Substitutions in a minibinder against an archaeal FlaD/E domain protein

A tryptophan, with its broad indole ring, was the most distinctive residue of the largely helical site studied here. The target was an archaeal flagella protein FlaD/E domain-containing protein from Halobacteria, possibly represented by just one domain, and the binder was a 64-residue, three-helix minibinder. Every structure and binding outcome below came from computation, and none from experiment.

Target sequence: MSAEGEDRDARIEALGDRAREERERFDPPSDPDERALSYLREGLWPVLAVYIEARSSGERLSRAEHAALEDALNEWLELYALCYGVGIDSEFSVRETAELFVETHNIRDTAQLLTHVPARR

Starting binder: MSEEEKEKAELYKKLEKQIDNLAKRYGISEEELKKIYDEFYSPHAENYEMYLYLVILKIIFKYD

This is the structural model for those sequences.
């Protein structure tokens, strides 16, 4: 395993660990939009960055790395939804999330379109 | 320059170089690369980091 591969695995593990830690101490926010955006910027976005960097490099994600990255993705999306009082059982792929990001150009719109949270008309 | 600003500058340089490397890998002309950059340019874009990642992702999805 290369030094970049070890660094990447540590990044993925840290993203999952932070999501689980945040979930354990979660307290409904007074400003749902602000908290939700922070979870997107600190959780969802770094997940996408890992995926994009791996796809652009010569080193593909292993099946275990890919599974861990998708677990982190969905844990951060569940936290995002909780900011609005919505519990979801999130099972989105990192690929479909990235595809939607290319179409929306916007991380917040991506999360809303994936989860339908918050509800829109 | 703060430590955070220095890290961002280094990241941007790395990502810009990576875009150039991808363009060489897939034989993307300078004119076509400019069109990809223009596709994602927006005065309302969240930040430059996300913009560069969008360019990378588009190249991967279009040419890989």
């Amino acid at each position: 395993m290369s030094a970049e591969g070890e660094d990447r695995d540590a990044r993925i593990e840290a993203l999952g660990d932070r999501a689980r830690e945040e979930r354990e101490r979660f307290d409904p926010p007074s400003d749902p939009d602000e908290r939700a955006l922070s979870y997107l910027r600190e959780g969802l976005w770094p997940v996408l960055a890992v995926y994009i960097e791996a796809r652009s490099s010569g080193e593909r994600l292993s099946r275990a790395e890919h599974a861990a990255l998708e677990d982190a993705l969905n844990e951060w999306l569940e936290l995002y939804a909780l900011c609005y009082g919505v519990g979801i059982d999130s099972e989105f792929s990192v690929r479909e999330t990235a595809e939607l990001f290319v179409e929306t150009h916007n991380i917040r719109d991506t999360a809303q379109l994936l989860t339908h949270v918050p509800a829109r008309r | 320059m703060s430590e955070e600003e220095k890290e961002k500058a280094e990241l941007y340089k790395k990502l810009e170089k990576q875009i150039d490397n991808l363009a060489k890998r897939y034989g993307i002309s300078e004119e076509e690369l400019k069109k990809i950059y223009d596709e994602f340019y927006s005065p309302h874009a969240e930040n430059y980091e996300m913009y560069l990642y969008l360019v990378i992702l588009k190249i991967i999805f279009k040419y890989d």

In the starting model, binder helix 3 lay across target residues Trp45, Ile52, Phe101 and Val102. Helix 1 reached the target's Ser56, and helix 2 reached its Val102 and His105. A script chose the substitutions, all in the binder. Each variant was built on and compared with the reference, meaning the best design up to that point, which was initially the starting binder.

Variant 1. Q18T+P43G gave a higher predicted affinity and became the reference. Gln18, in binder helix 1, had rested against the target's Ser56 and formed a hydrogen bond with it, whereas the shorter threonine only grazed that residue. Loop position 43 had no consistent target contact as proline or glycine. The contacts did not explain the gain. Glycine may have let the loop relax, but neither substitution was tested alone.

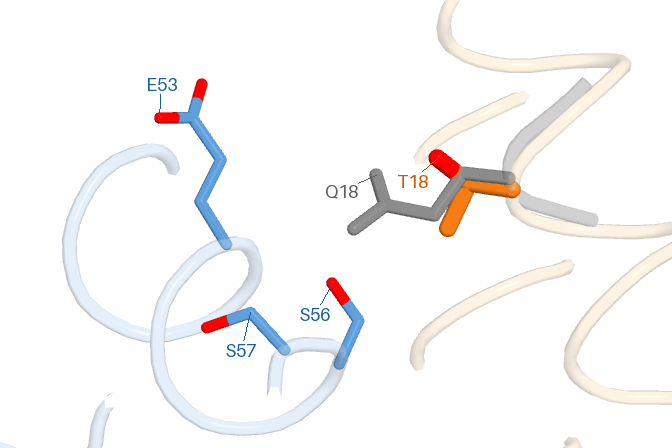
Q18T near target Glu53, Ser56 and Ser57, with the old side chain in gray, the new one in orange and target residues in blue. Here and below, any dashes link polar atoms that lie close in one sampled model; only those that persist from model to model count as bonds in the text.

Variant 2. With E49R+K58L, both in helix 3, predicted affinity was much lower, and the pair was dropped. Binder Glu49 had lain against the target's Trp45 and hydrogen-bonded to it, while arginine hardly reached it. A carboxylate can accept a hydrogen bond from the indole NH and an arginine side chain cannot, which was a plausible source of the loss. Position 58 only brushed the target's Val102 as either lysine or leucine.

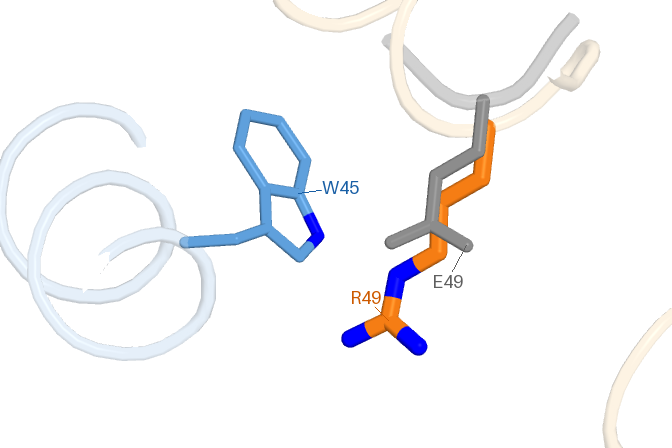
E49R beside target Trp45.

Variant 3. R25F+F61W lowered predicted affinity sharply and was not kept. Arg25, in binder helix 1, had only a marginal contact with the target's Ser56 in this reference, and phenylalanine had no lasting contact at all. Near the end of helix 3, Phe61 had nestled among target residues Arg95, Ala98, Glu99 and Val102. Tryptophan kept all but Arg95. The larger ring may have fitted poorly, although its effect could not be separated from that of R25F.

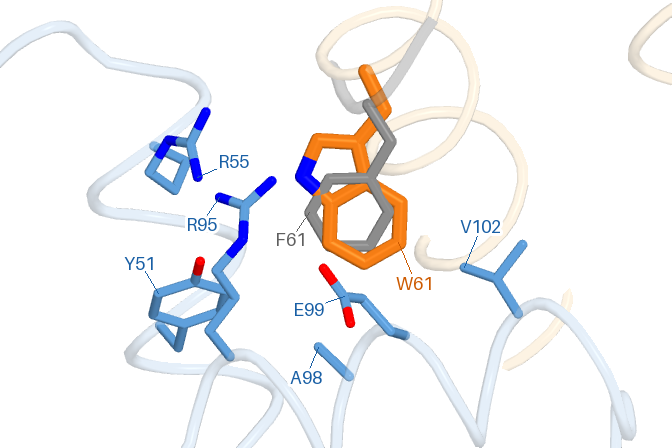
F61W among target Tyr51, Arg55, Arg95, Ala98, Glu99 and Val102.

Variant 4. Predicted affinity for H44K+I60Y was far below that of the reference, which stayed in place. The binder's loop residue His44 had leaned on the target's His105, but lysine merely skimmed His105 and Asn106. In helix 3, Ile60 had sat against target Arg55 and Ser56, and tyrosine retained only Arg55. Both positions thus lost contact, and the space at 60 perhaps suited a compact aliphatic group better than a long aromatic one.

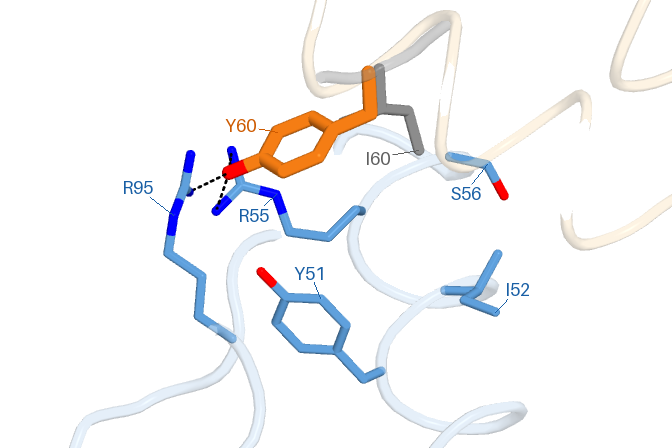
I60Y near target Tyr51, Ile52, Arg55, Ser56 and Arg95.

Variant 5. M50F+F61Y, both in helix 3, led to a much lower predicted affinity and was discarded. Phenylalanine at binder position 50 touched the same target residues as methionine had: Trp45, Phe101 and Ile107. Tyrosine at 61 stayed against Ala98, Glu99 and Val102 but lost Arg95, as tryptophan had. That modest change did not readily account for so large a drop. A rigid ring at 50 or an added hydroxyl at 61 might have strained the fit.

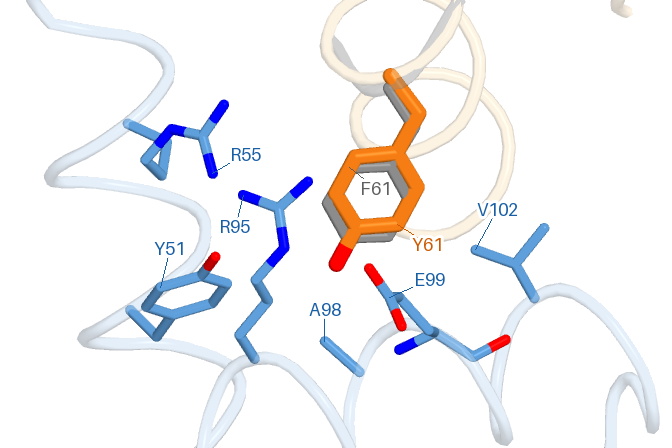
F61Y with target Tyr51, Arg55, Arg95, Ala98, Glu99 and Val102.

Variant 6. For M50S+F61L, predicted affinity was lower, and the reference was retained. Serine at binder position 50 still met the target's Trp45 but no longer reached Phe101 or Ile107. Leucine at 61 kept Glu99 and Val102 while giving up Arg95 and Ala98. Helix 3 therefore covered less of the target at both ends, though this pair alone could not show which loss, if either, mattered.

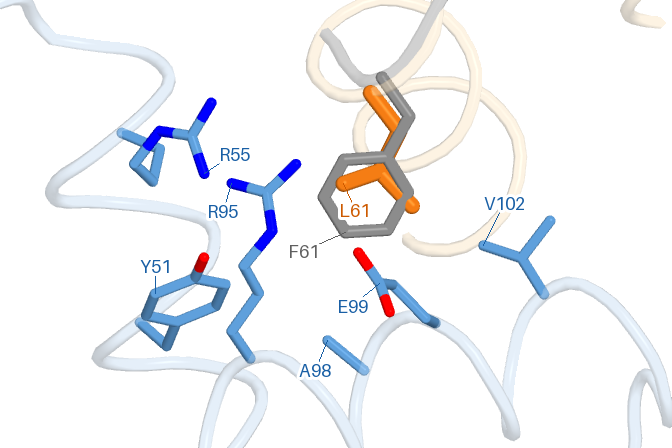
F61L near target Tyr51, Arg55, Arg95, Ala98, Glu99 and Val102.

Variant 7. E49L+L54I brought a steep fall in predicted affinity and was set aside. Leucine at binder position 49 could not replace the glutamate's hydrogen bond and drifted out of regular contact with the target's Trp45. Midway along helix 3, isoleucine at 54 kept the contacts of Leu54 with target Phe101 and His105 but lost Val102, which binder Lys58 now touched more fully. As in variant 2, removing Glu49 was a likely contributor. Branching closer to the backbone at 54 may have added to the cost.

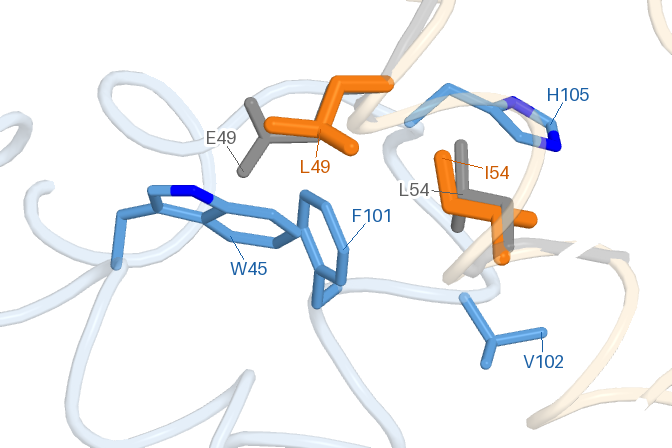
L54I and E49L facing target Trp45, Phe101, Val102 and His105.

Variant 8. Predicted affinity was higher with M50Q+I60V, and this variant became the reference, carrying Q18T+P43G with it. Glutamine at binder position 50 lay against the target's Trp45 without the methionine's contacts to Phe101 and Ile107. Valine at 60 preserved the contacts with Arg55 and Ser56, and neighbouring binder Phe61 additionally reached target Tyr51 and Arg55. Trimming position 60 may have let the end of helix 3 settle closer, but the credit belonged to the pair. Since Ser50 had shed the same contacts as Gln50, their loss alone was an unlikely explanation for variant 6.

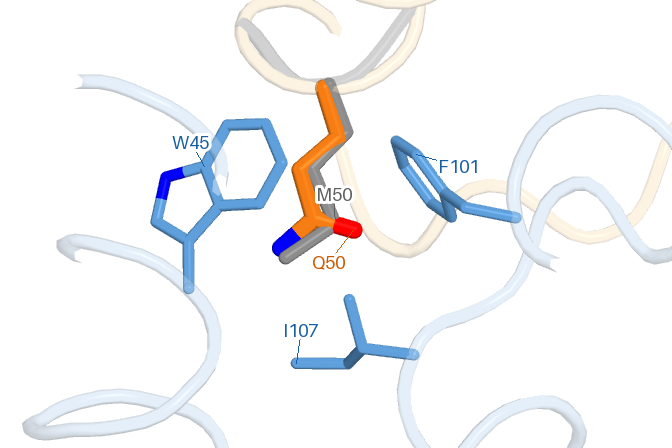
M50Q beside target Trp45, Phe101 and Ile107.

Variant 9. K8L+H44N left predicted affinity about the same and was not adopted. Position 8, in binder helix 1, stayed clear of the target with either side chain. In the current reference, His44 was linked to the target's Asn106 by a backbone hydrogen bond, and asparagine preserved it. A bond involving the main chain can survive a change of side chain, which probably explained the tolerance.

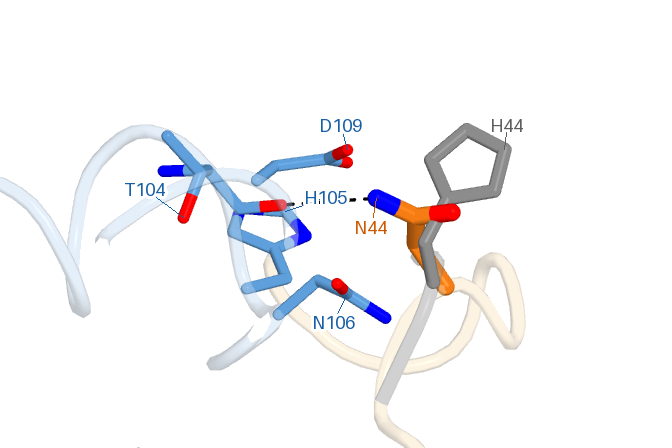
H44N near target Thr104, His105, Asn106 and Asp109.

Variant 10. E10I+H44N produced no appreciable change in predicted affinity, so the reference stood. Neither glutamate nor isoleucine at position 10 of binder helix 1 engaged the target, and Asn44 again held the backbone hydrogen bond to target Asn106. A hydrophobic residue placed away from the interface appeared to offer nothing.

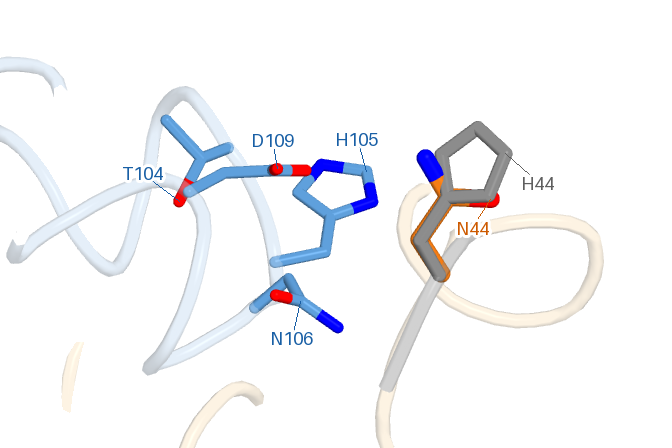
H44N alongside target Thr104, His105, Asn106 and Asp109.

Variant 11. With K35R+H44N, predicted affinity was again level with the reference, and neither substitution was carried forward. The exchange at position 35, in binder helix 2, conserved the positive charge and involved no persistent target contact. Asn44 kept the backbone hydrogen bond and this time also rested against the target's Asn106, an extra contact that brought no evident benefit.

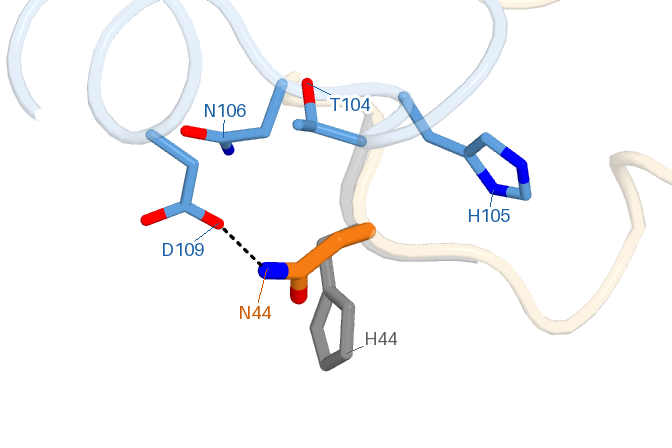
H44N with target Thr104, His105, Asn106 and Asp109.

Variant 12. F40V+E49K had a lower predicted affinity and was dropped. Phe40, in binder helix 2, had covered the target's Val102 and His105, whereas the small valine scarcely reached His105. Lys49 remained against target Trp45 but made no hydrogen bond. The binder also lost the backbone hydrogen bonds from His44 to target Asn106 and from Ala45 to target His105, along with the contact between Val60 and target Ser56. This spread suggested a shift of the whole binder, which either substitution could have caused.

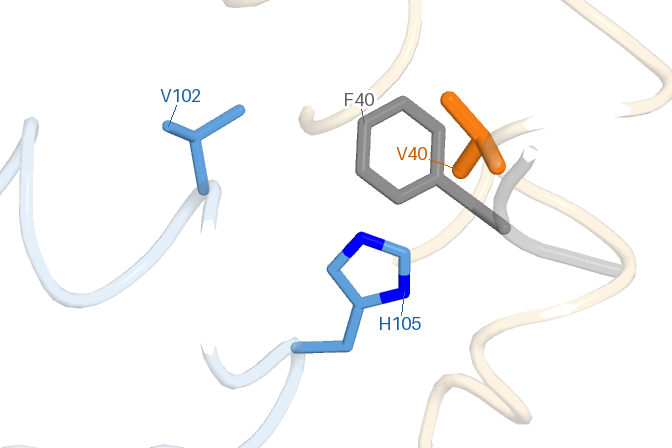
F40V facing target Val102 and His105.

Variant 13. Predicted affinity was far lower for L22F+I56Y, and the reference was unchanged. In the reference, Leu22 of binder helix 1 touched the target's Ser56, and Ile56 of helix 3 touched the target's Ile52. The variant could not be placed reliably on the target, so no new contacts could be assigned. Aromatic rings in place of these aliphatic side chains may have crowded the interface or the binder's own helices.

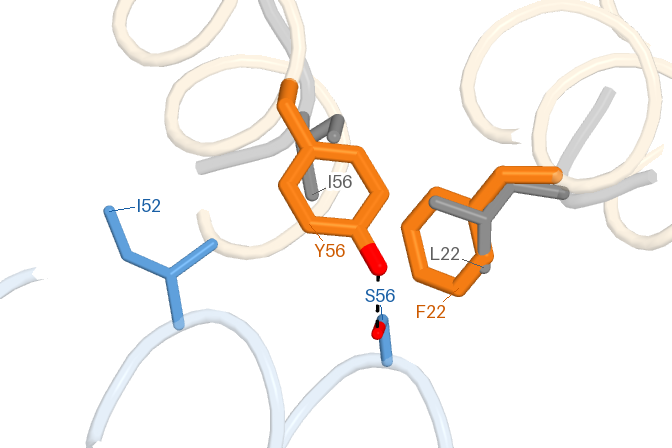
I56Y and L22F near target Ile52 and Ser56.

Variant 14. R25H+H44Q was essentially neutral for predicted affinity and was not retained. Binder Arg25 had hydrogen-bonded to the backbone of the target's Ser56 in this reference, while histidine made no regular contact. Gln44 kept the backbone hydrogen bond to target Asn106 and also leaned on His105. The Arg25 bond therefore seemed dispensable, unless the new loop contact offset its loss. This cast more suspicion on Trp61 in variant 3.

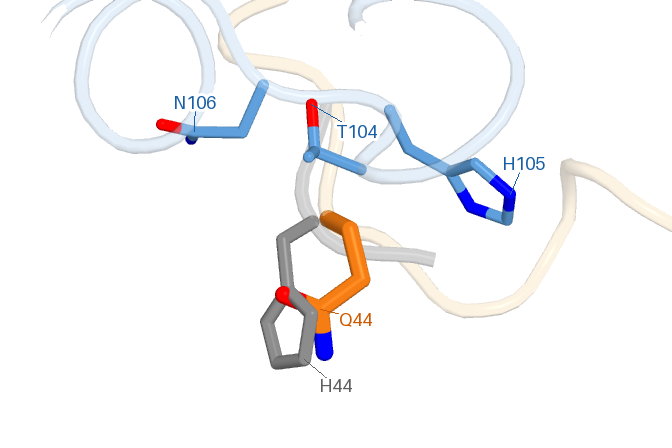
H44Q beside target Thr104, His105 and Asn106.

Variant 15. L54E+F61Y resulted in a much lower predicted affinity and was discarded. Glutamate at binder position 54 kept the leucine's contacts with target Phe101 and His105 and added a hydrogen bond to His105, while binder Gln50 gained Phe101. Tyr61, however, held only Arg55 and Glu99, losing Tyr51, Arg95, Ala98 and Val102. The loop's backbone hydrogen bonds to target His105 and Asn106 disappeared, as did the contact of Val60 with target Ser56. Burying a carboxylate beside Phe101 was probably costly, and tyrosine at 61 again accompanied a large drop.

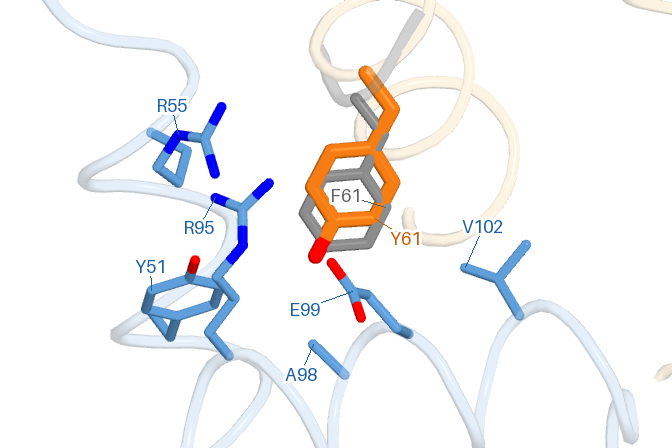
F61Y among target Tyr51, Arg55, Arg95, Ala98, Glu99 and Val102.

Variant 16. Y53R+F61N lowered predicted affinity and was not carried forward. Tyr53, in binder helix 3, had stretched across target Trp45, Ala49, Ile52 and Glu53, with a hydrogen bond to Glu53. Arginine covered the same residues and formed a salt bridge there. Asn61 traded all the nonpolar contacts of phenylalanine for a hydrogen bond to target Arg55. Binder Val60 gained a backbone hydrogen bond to Arg55, but Leu22 and Arg25 both let go of target Ser56. The new polar interactions apparently did not make up for the lost packing.

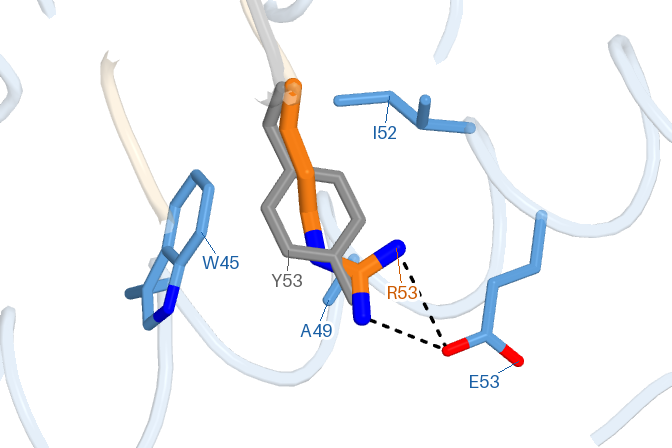
Y53R across target Trp45, Ala49, Ile52 and Glu53.

Variant 17. Predicted affinity for G27N+F61L was close to that of the reference, which remained in place. Binder loop position 27 had no stable contact with the target before or after. Leu61 touched only the target's Glu99, and Val60 gained a backbone hydrogen bond to target Arg55, perhaps in compensation. The broad contacts of Phe61 were thus not indispensable in this setting. Leucine had fared worse in variant 6, but with a different partner substitution and a different reference.

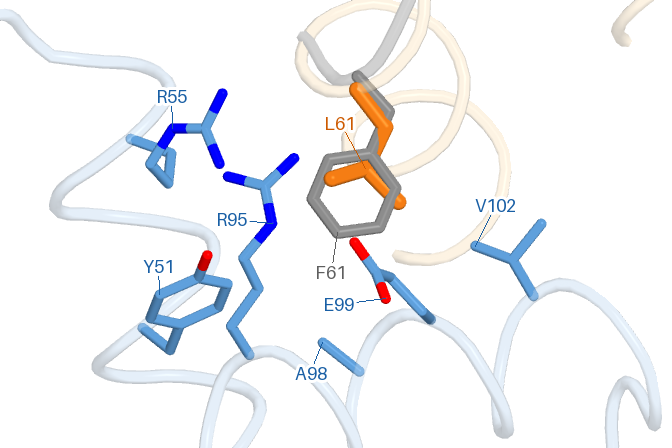
F61L with target Tyr51, Arg55, Arg95, Ala98, Glu99 and Val102.

The best design overall was variant 8, which differed from the start by Q18T+P43G+M50Q+I60V. Its predicted affinity was higher than that of the starting binder, and its interface was modelled with confidence.

Final binder: MSEEEKEKAELYKKLEKTIDNLAKRYGISEEELKKIYDEFYSGHAENYEQYLYLVILKIVFKYD

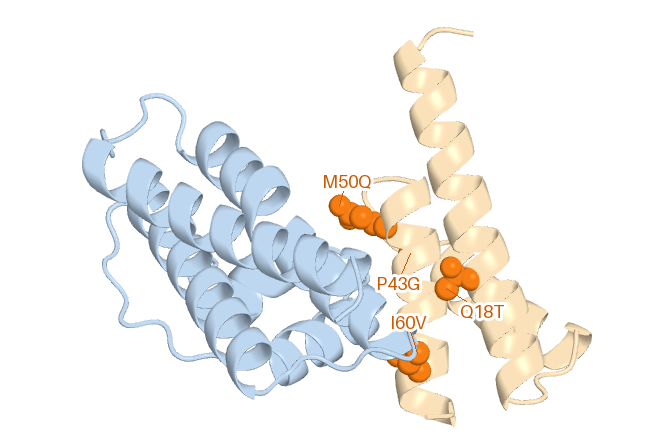
The whole final complex, with the target in pale blue, the binder in pale orange and the side chains that differ from the start as orange spheres.

Because substitutions always came in pairs, the preferences of this target were inferred from patterns. The predictions favored an interface carried by binder helix 3. At the target's Trp45 they favored glutamate at binder position 49, as a hydrogen-bond acceptor, with Gln50 alongside. In the middle they favored Tyr53 reaching target Glu53, aliphatic Ile56 against target Ile52, and Leu54 against target Phe101 and His105. At the far end they favored a small valine at 60 and a moderately sized hydrophobe at 61, either phenylalanine or, in one setting, leucine.

Around this core, the favored design kept Leu22 at target Ser56, Phe40 over target Val102 and His105, and the loop's backbone hydrogen bonds to His105 and Asn106, with histidine, asparagine or glutamine acceptable at 44. Binder Leu57, against target Ile52, Ala98 and Val102, was never varied. Nor were Glu46 and Asp64, which formed salt bridges with target Arg41 and Arg55, respectively.

The predictions argued against replacing Glu49 with a basic or nonpolar residue, putting a charge or isoleucine at 54, and shrinking Phe40. Most consistently, they disfavored added aromatic bulk: every variant that introduced a new or larger ring at 22, 50, 56, 60 or 61 had a much lower predicted affinity.